Interviewer: What surface does this nanobody cover on its target, succinate dehydrogenase assembly factor 2 from Candidatus Legionella polyplacis?

Designer: Mainly a helical stretch near the C-terminus and a neighbouring helix end and loop. Every structure and binding outcome here is computed, and none is measured.

Interviewer: The target sequence is: MINSILSKRYRKIKWRCRRGILELDLIFRKFVNNNISLLSNKQLFFFEILINYDDQVLFDWFMGYKFPSDKNIQNIIETININNFIYK

The starting nanobody, numbered sequentially rather than by an antibody scheme, is: QVQLVESGGGLVQAGGSLRLSCAASGYLSSNNIFGWFRQAPGKEREGVAAMAYGSSGQLYADSVKGRFTISRDKGKNTVYLQMDSLKPEDTATYYCAADVVPPDRLRFRQWGQGTQVTVSS

Computed backbone of the complex, before any changes:
């Protein structure tokens, strides 16, 4: 039960991480393939909220042109960027 | 353009400590990511530690957790790597790196020239 629920949750996340902007698609694919199972429950909760934003909003946030007002959303963006910085 | 200059490398005995500095030219925004990489002869460059410049987000390679600490001084535009309990396998050239976001271009990585750290037994 719990393993199949978690597997379905991860599959849904992977679908939502496919983006129409190439840079975002690469950012999310790199991160999810290596890190999704390592996220804390709090991180995963905010990651799921993050991927529901529109591509242009996410692009501006990930490129650092704009900042979200929610500190938890900013923290998950930074986690993604820091992980993708170190691991290639 | 941002330029990165490392300093603080040297020769140290196992169990010793060193503090590396990476001075950045120009003003850096809070959305930049900074970090340290290292490369021993004949090996691939590997990530050591990284942080968001404007916040407290940090990440360490498993091999250095608990021994190395990344930090920054925003007033001096400088990032540090405190290296404690050094081991011979920490011997490498250490590189400072930053992912920089120019106002009108995509994010790109800027590298320093490197500083040598040698840990003897």
């Amino acid at each position: 039960m719990i393993n199949s629920i978690l597997s379905k949750r991860y599959r849904k996340i992977k679908w939502r991480c496919r983006r129409g902007i190439l840079e975002l698609d690469l950012i999310f694919r790199k991160f999810v393939n290596n890190n999704i199972s390592l996220l804390s429950n709090k991180q995963l909760f905010f990651f799921e909220i993050l991927i529901n934003y529109d591509d242009q909003v996410l692009f501006d946030w990930f490129m650092g042109y704009k900042f979200p007002s929610d500190k938890n959303i900013q923290n998950i963006i930074e986690t993604i960027n820091i992980n993708n910085f170190i691991y290639k | 353009q941002v330029q990165l200059v490392e300093s603080g490398g040297g020769l140290v005995q196992a169990g010793g400590s060193l503090r590396l500095s990476c001075a950045a030219s120009g003003y850096l925004s809070s959305n930049n990511i900074f970090g340290w990489f290292r490369q021993a002869p004949g090996k691939e460059r590997e990530g050591v530690a990284a942080m968001a410049y404007g916040s407290s987000g940090q990440l360490y390679a498993d091999s250095v957790k608990g021994r190395f600490t990344i930090s920054r001084d925003k007033g001096k535009n400088t990032v540090y790597l405190q290296m404690d309990s050094l081991k011979p396998e920490d011997t490498a050239t250490y590189y400072c790196a930053a992912d920089v976001v120019p106002p009108d271009r995509l994010r790109f990585r800027q590298w320093g020239q490197g500083t040598q750290v040698t840990v003897s037994s």

Each design alters the parent sequence, the best nanobody so far. Do Ala52Thr and Gly57Val favour or disfavour binding?

Designer: In CDR2, Ala52 rests against target Glu78, while Gly57 grazes target Glu78 and Ile82. The pair favours predicted binding and carries forward. Thr52 keeps its contact, Val57 packs against both target residues, and binder Ala50 reaches Ile82. The added bulk probably covers the helix better, though neither substitution is isolated.

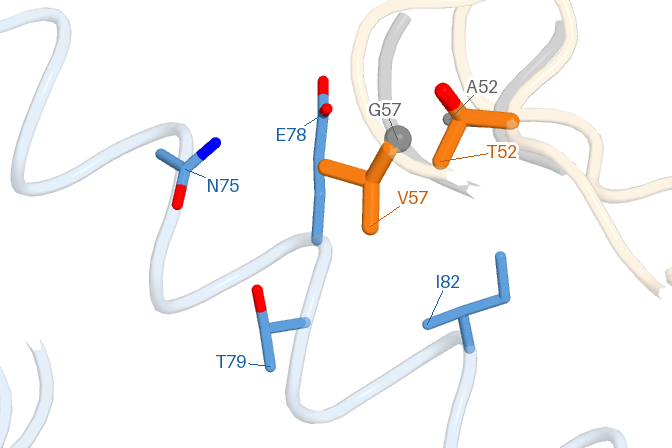
Gly57Val and Ala52Thr near target Glu78 and Ile82, with old side chains gray, new ones orange and target residues blue. Each close-up shows one of several predicted models, with close polar atoms joined by dashes; some don't hold up in repeat predictions, and the text doesn't count them.

Interviewer: What's the verdict on Met51Ile with Thr52Asp?

Designer: Met51 in CDR2 skims target Ile82, and Thr52 lies against target Glu78. The prediction is strongly unfavourable, with no reliable bound arrangement. Aspartate beside glutamate could cause repulsion, but Ile51 may contribute too.

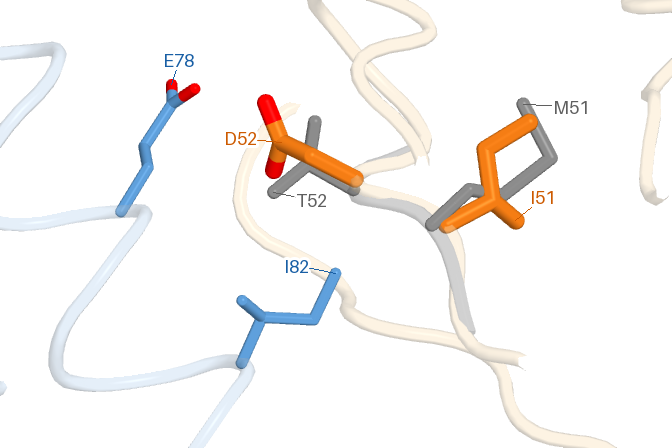
Thr52Asp and Met51Ile near target Glu78 and Ile82, with the variant laid onto the earlier design's pose.

Interviewer: Is binding better after Val57Thr and Arg107Met?

Designer: Val57 covers target Glu78 and Ile82; Arg107 in CDR3 hydrogen-bonds to the target's Phe62 backbone. Predicted binding is essentially unchanged, so the parent sequence stays. Thr57 keeps the packing and adds a hydrogen bond to Glu78, while Met107 makes no lasting contact. Gain and loss may cancel.

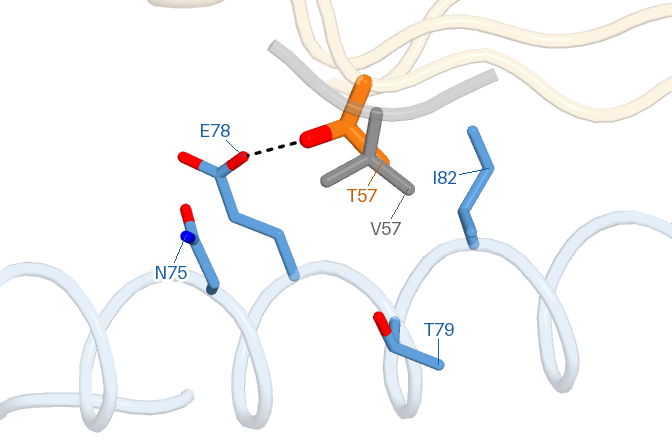
Val57Thr beside target Glu78 and Ile82.

Interviewer: Would Phe34Leu and Ala50Pro hurt binding?

Designer: Phe34 in CDR1 brushes target Phe85; Ala50 in CDR2 nestles against target Ile82, Phe85 and Ile86. Yes, they're predicted to hurt badly. Both positions keep their contacts, although binder Phe37 loses Ile86 and Arg107 gains a salt bridge to target Glu23. That hardly explains the drop; proline may distort its strand.

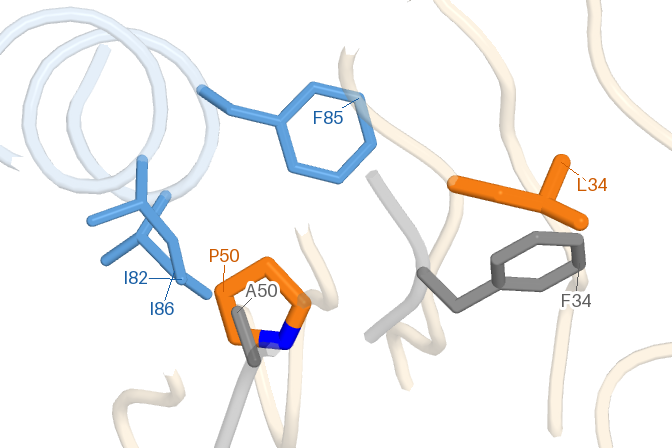
Ala50Pro and Phe34Leu with target Ile82, Phe85 and Ile86.

Interviewer: Which way does binding move with Ile33Val and Arg109Asn?

Designer: Ile33 in CDR1 touches target Asn81, Ile82 and Phe85. Arg109 in CDR3 packs against Phe85 and hydrogen-bonds to its backbone. Modelled binding moves downward. Val33 keeps all three contacts and Arg107 gains a hydrogen bond to Asn81, but Asn109 retains only the packing. Short, polar asparagine may suit the aromatic ring poorly.

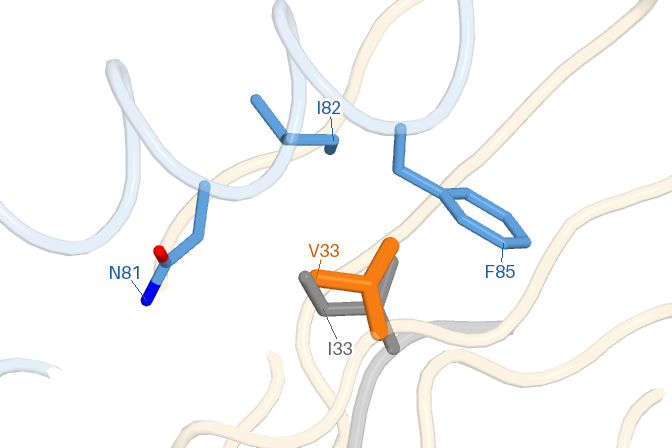
Ile33Val against target Asn81, Ile82 and Phe85.

Interviewer: Do Ser30Asp and Ala50Leu favour or disfavour binding?

Designer: Ser30 in CDR1 just reaches target Phe67, and Ala50 sits against target Ile82, Phe85 and Ile86. They heavily disfavour predicted binding, and no dependable complex emerges. Leucine may overfill the space at position 50, though the new charge at 30 could also matter.

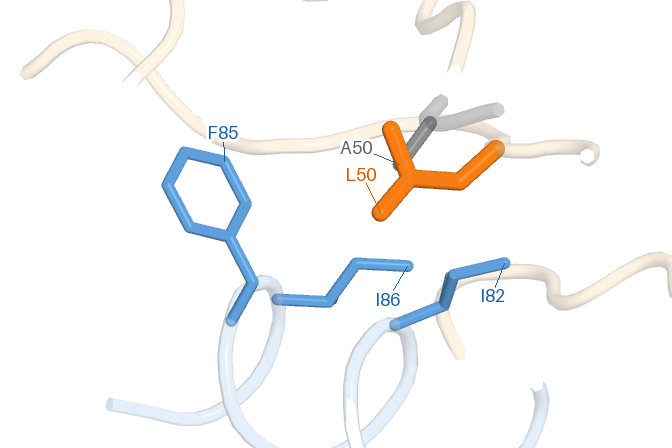
Ala50Leu beside target Ile82, Phe85 and Ile86.

Interviewer: What's the verdict on Ala50Pro with Leu59Met?

Designer: Ala50 has those same three neighbours, and Leu59 in CDR2 spans target Ile82, Asn83, Ile86 and Tyr87. Unfavourable: much weaker predicted binding. Pro50 keeps its contacts, but Met59 loses Ile86 and Tyr87, and binder Ile33 loses Ile82. Every design replacing Ala50 drops steeply, suggesting alanine matters, although each carries another substitution.

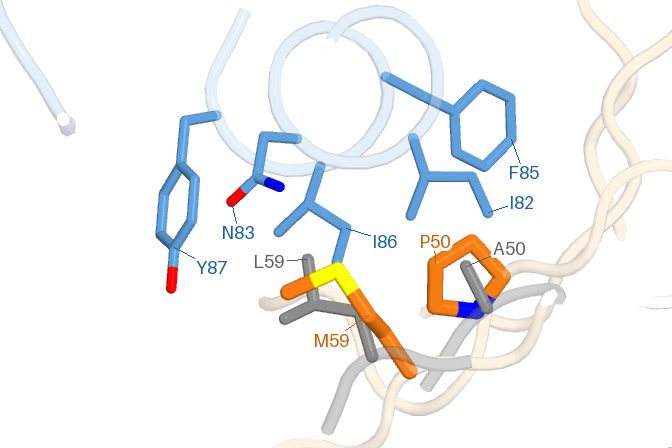
Leu59Met and Ala50Pro along target Ile82, Asn83, Phe85, Ile86 and Tyr87.

Interviewer: Is binding better after Leu106Tyr and Arg109Val?

Designer: Leu106 in CDR3 leans on target Glu23; Arg109 holds target Phe85 by its backbone and through packing. Not better; the prediction is about level. Tyr106 meets target Phe59 instead, and Val109 keeps only the packing. The hydrogen bond may therefore be dispensable, unless tyrosine compensates.

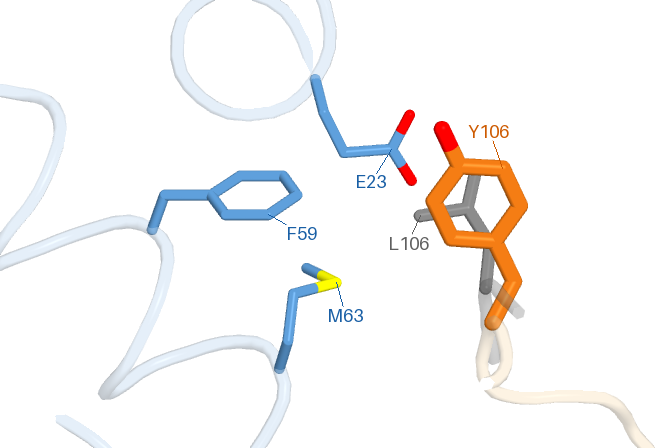
Leu106Tyr near target Glu23, Phe59 and Met63.

Interviewer: Would Ile33Phe and Ser56His hurt?

Designer: Ile33 contacts target Asn81, Ile82 and Phe85, while Ser56 in CDR2 hydrogen-bonds to target Glu78. Yes, they're predicted to hurt. Phe33 loses Ile82, and His56 has no stable contact. Either ring may be too bulky to preserve the original fit.

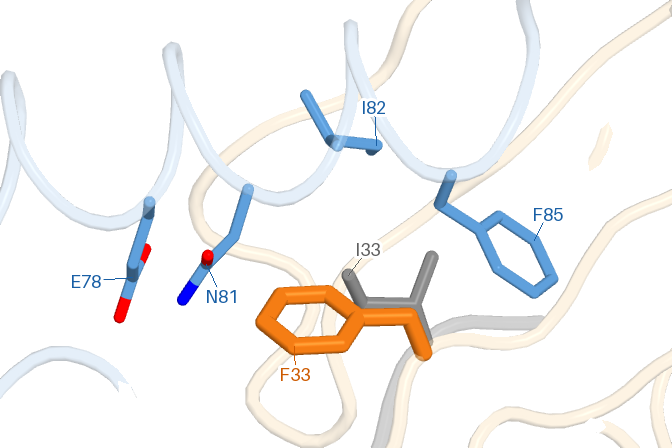
Ile33Phe among target Glu78, Asn81, Ile82 and Phe85.

Interviewer: Which direction for Val101Pro with Arg109Asn?

Designer: Val101 in CDR3 touches target Met63, and Arg109 engages target Phe85. Downward: predicted binding deteriorates. Pro101 loses contact, and Asn109 again packs without the hydrogen bond. Asparagine recurs in a weaker design, but proline could also be bending the loop.

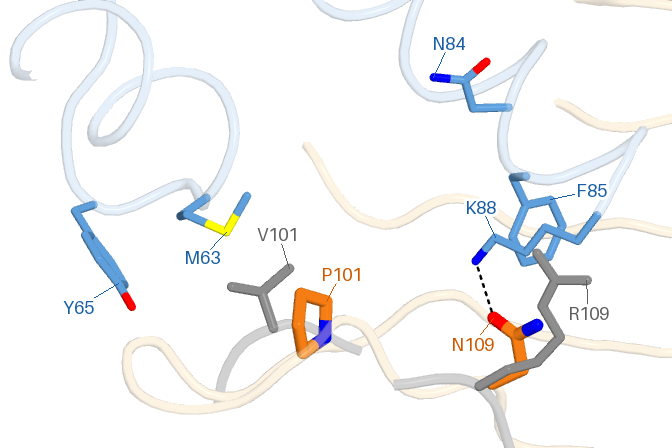
Arg109Asn and Val101Pro near target Met63, Tyr65 and Phe85.

Interviewer: Do Asp99Leu and Arg105Gly favour or disfavour binding?

Designer: Both are in CDR3, with Asp99 against target Phe85 and Arg105 grazing target Tyr65. They favour predicted binding and join the parent sequence. Leu99 packs against Phe85, plausibly a better partner for that ring than a charged group. Gly105 makes a backbone hydrogen bond to Tyr65, and binder Arg107 adds target Met63 and Asn81. Glycine may let the loop settle, but the credit can't be divided.

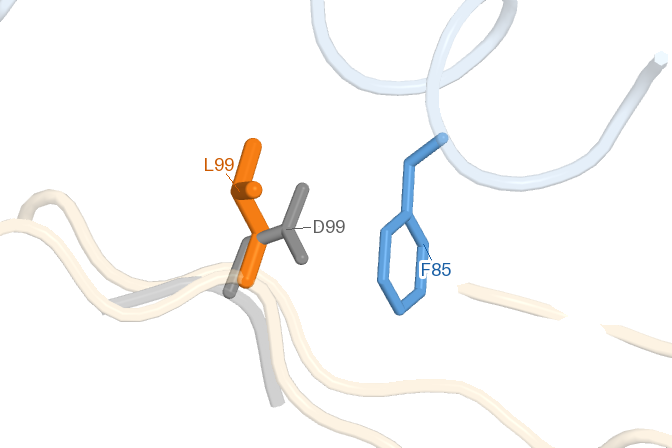
Asp99Leu against target Phe85.

Interviewer: What's the verdict on Phe34Ile and Arg109Tyr?

Designer: Phe34 lightly touches target Phe85, which Arg109 both packs against and hydrogen-bonds to. Indifferent: no real predicted change, and neither is kept. Ile34 remains peripheral, and Tyr109 packs without the bond. As with valine, nonpolar contact seems sufficient at 109.

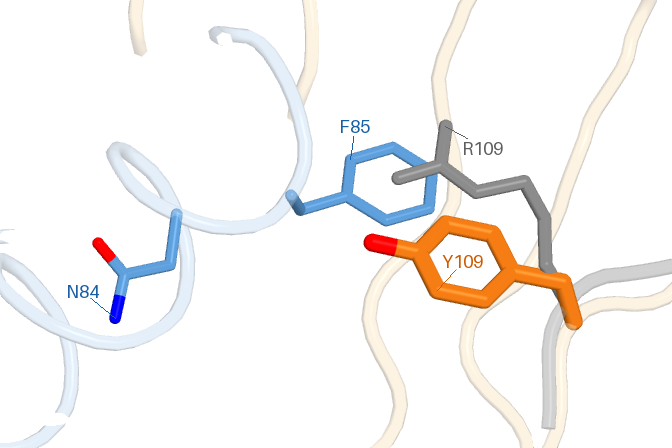
Arg109Tyr beside target Asn84 and Phe85.

Interviewer: Is binding better after Val101Pro and Arg107Leu?

Designer: Val101 now only skims target Met63. Arg107 packs against Met63 and hydrogen-bonds to target Asn81 and the Phe62 backbone. No, predicted binding is far worse. Pro101 and Leu107 both touch Met63, but leucine can't make arginine's hydrogen bonds, and binder Gly105 loses its bond to Tyr65. Those polar links probably help position the loop.

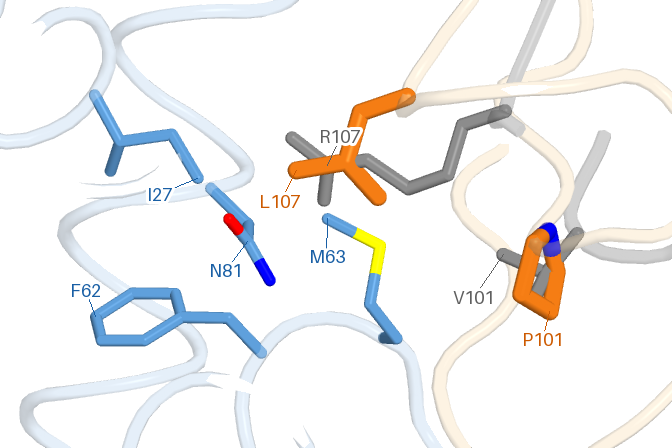
Arg107Leu and Val101Pro near target Phe62, Met63 and Asn81.

Interviewer: Would Gly54Ser with Arg107Leu hurt?

Designer: Gly54 in CDR2 has no consistent contact; Arg107 links target Phe62, Met63 and Asn81. Yes, weaker binding is expected. Leu107 keeps only Met63. Ser54 grazes target Glu78, whose hydrogen bond shifts from binder Ser55 to Ser56, and CDR2 loses some packing. Arginine may matter more in this parent sequence, where it has more partners than when methionine was tolerated.

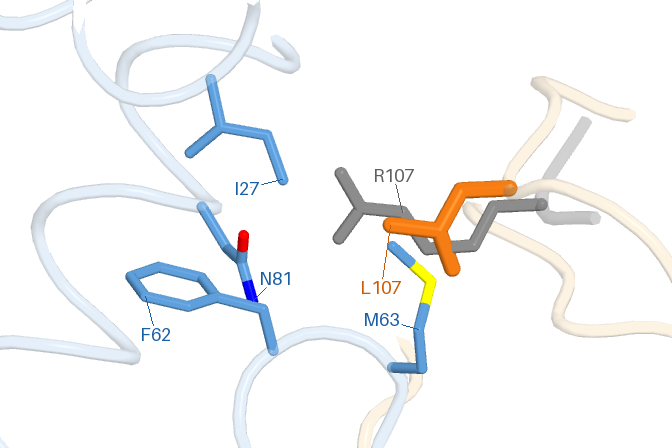
Arg107Leu with target Ile27, Phe62, Met63 and Asn81.

Interviewer: Which way does binding go with Ala97Pro and Gly105His?

Designer: In CDR3, Ala97 rests on target Phe85, and the Gly105 backbone hydrogen-bonds to target Tyr65. Downward, by prediction. Pro97 scarcely reaches Phe85, while His105 loses the bond and merely brushes target Met63. Either could alter the loop's shape.

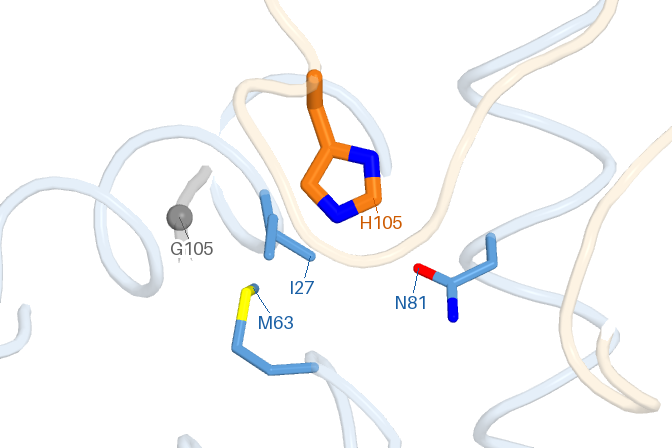
Gly105His near target Ile27, Met63 and Asn81, with the old binder laid onto the new pose.

Interviewer: Do Asn32Leu and Ile33Val favour or disfavour binding?

Designer: Asn32 in CDR1 makes no persistent contact, and Ile33 meets target Asn81, Ile82 and Phe85. They favour predicted binding and are kept. Val33 preserves those contacts, while Leu32 lightly touches target Phe62, Met63, Gly64 and Asn81. Binder Ser30 gains a hydrogen bond to the Met63 backbone, and Thr52 gains one to Glu78, although Ala50 and Leu59 lose Ile86. Valine also appears in a weaker design, so leucine may be reseating the loop, but that isn't isolated.

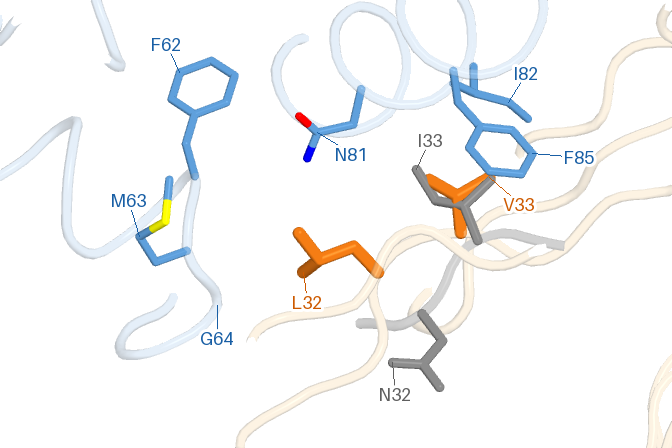
Ile33Val and Asn32Leu near target Phe62, Met63, Gly64, Asn81, Ile82 and Phe85.

Interviewer: Which design is best overall?

Designer: That one, carrying Asn32Leu, Ile33Val, Ala52Thr, Gly57Val, Asp99Leu and Arg105Gly. Its predicted binding is far better than the starting nanobody's, with moderate confidence in the interface. Its sequence is: QVQLVESGGGLVQAGGSLRLSCAASGYLSSNLVFGWFRQAPGKEREGVAAMTYGSSVQLYADSVKGRFTISRDKGKNTVYLQMDSLKPEDTATYYCAALVVPPDGLRFRQWGQGTQVTVSS

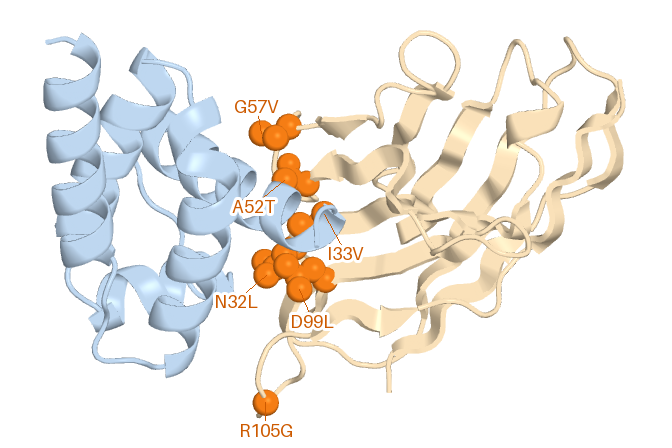
The whole final complex, with the target pale blue, the binder pale orange and side chains differing from the start as orange spheres.

Interviewer: What does this target want from a binder?

Designer: The predictions favour close, mostly nonpolar cover over target Ile82, Phe85 and Ile86, supplied by binder Val33, Phe37, Ala50, Val57, Leu59, Ala97 and Leu99. Target Glu78 suits small hydroxyl side chains such as binder Thr52 and Ser55. Binder Arg107 provides a long, charged reach, hydrogen-bonding to target Phe62 and Asn81 and forming a salt bridge with Glu23. Leucine at binder position 32 and glycine at 105 accompany gains, while 109 appears to accept arginine, valine or tyrosine.

Since substitutions come in pairs, the cautions are tentative. The predictions disfavour binder designs with aspartate at 52, leucine at 50 or 107, rings at 33 and 56, asparagine at 109, or proline at 50, 97 or 101.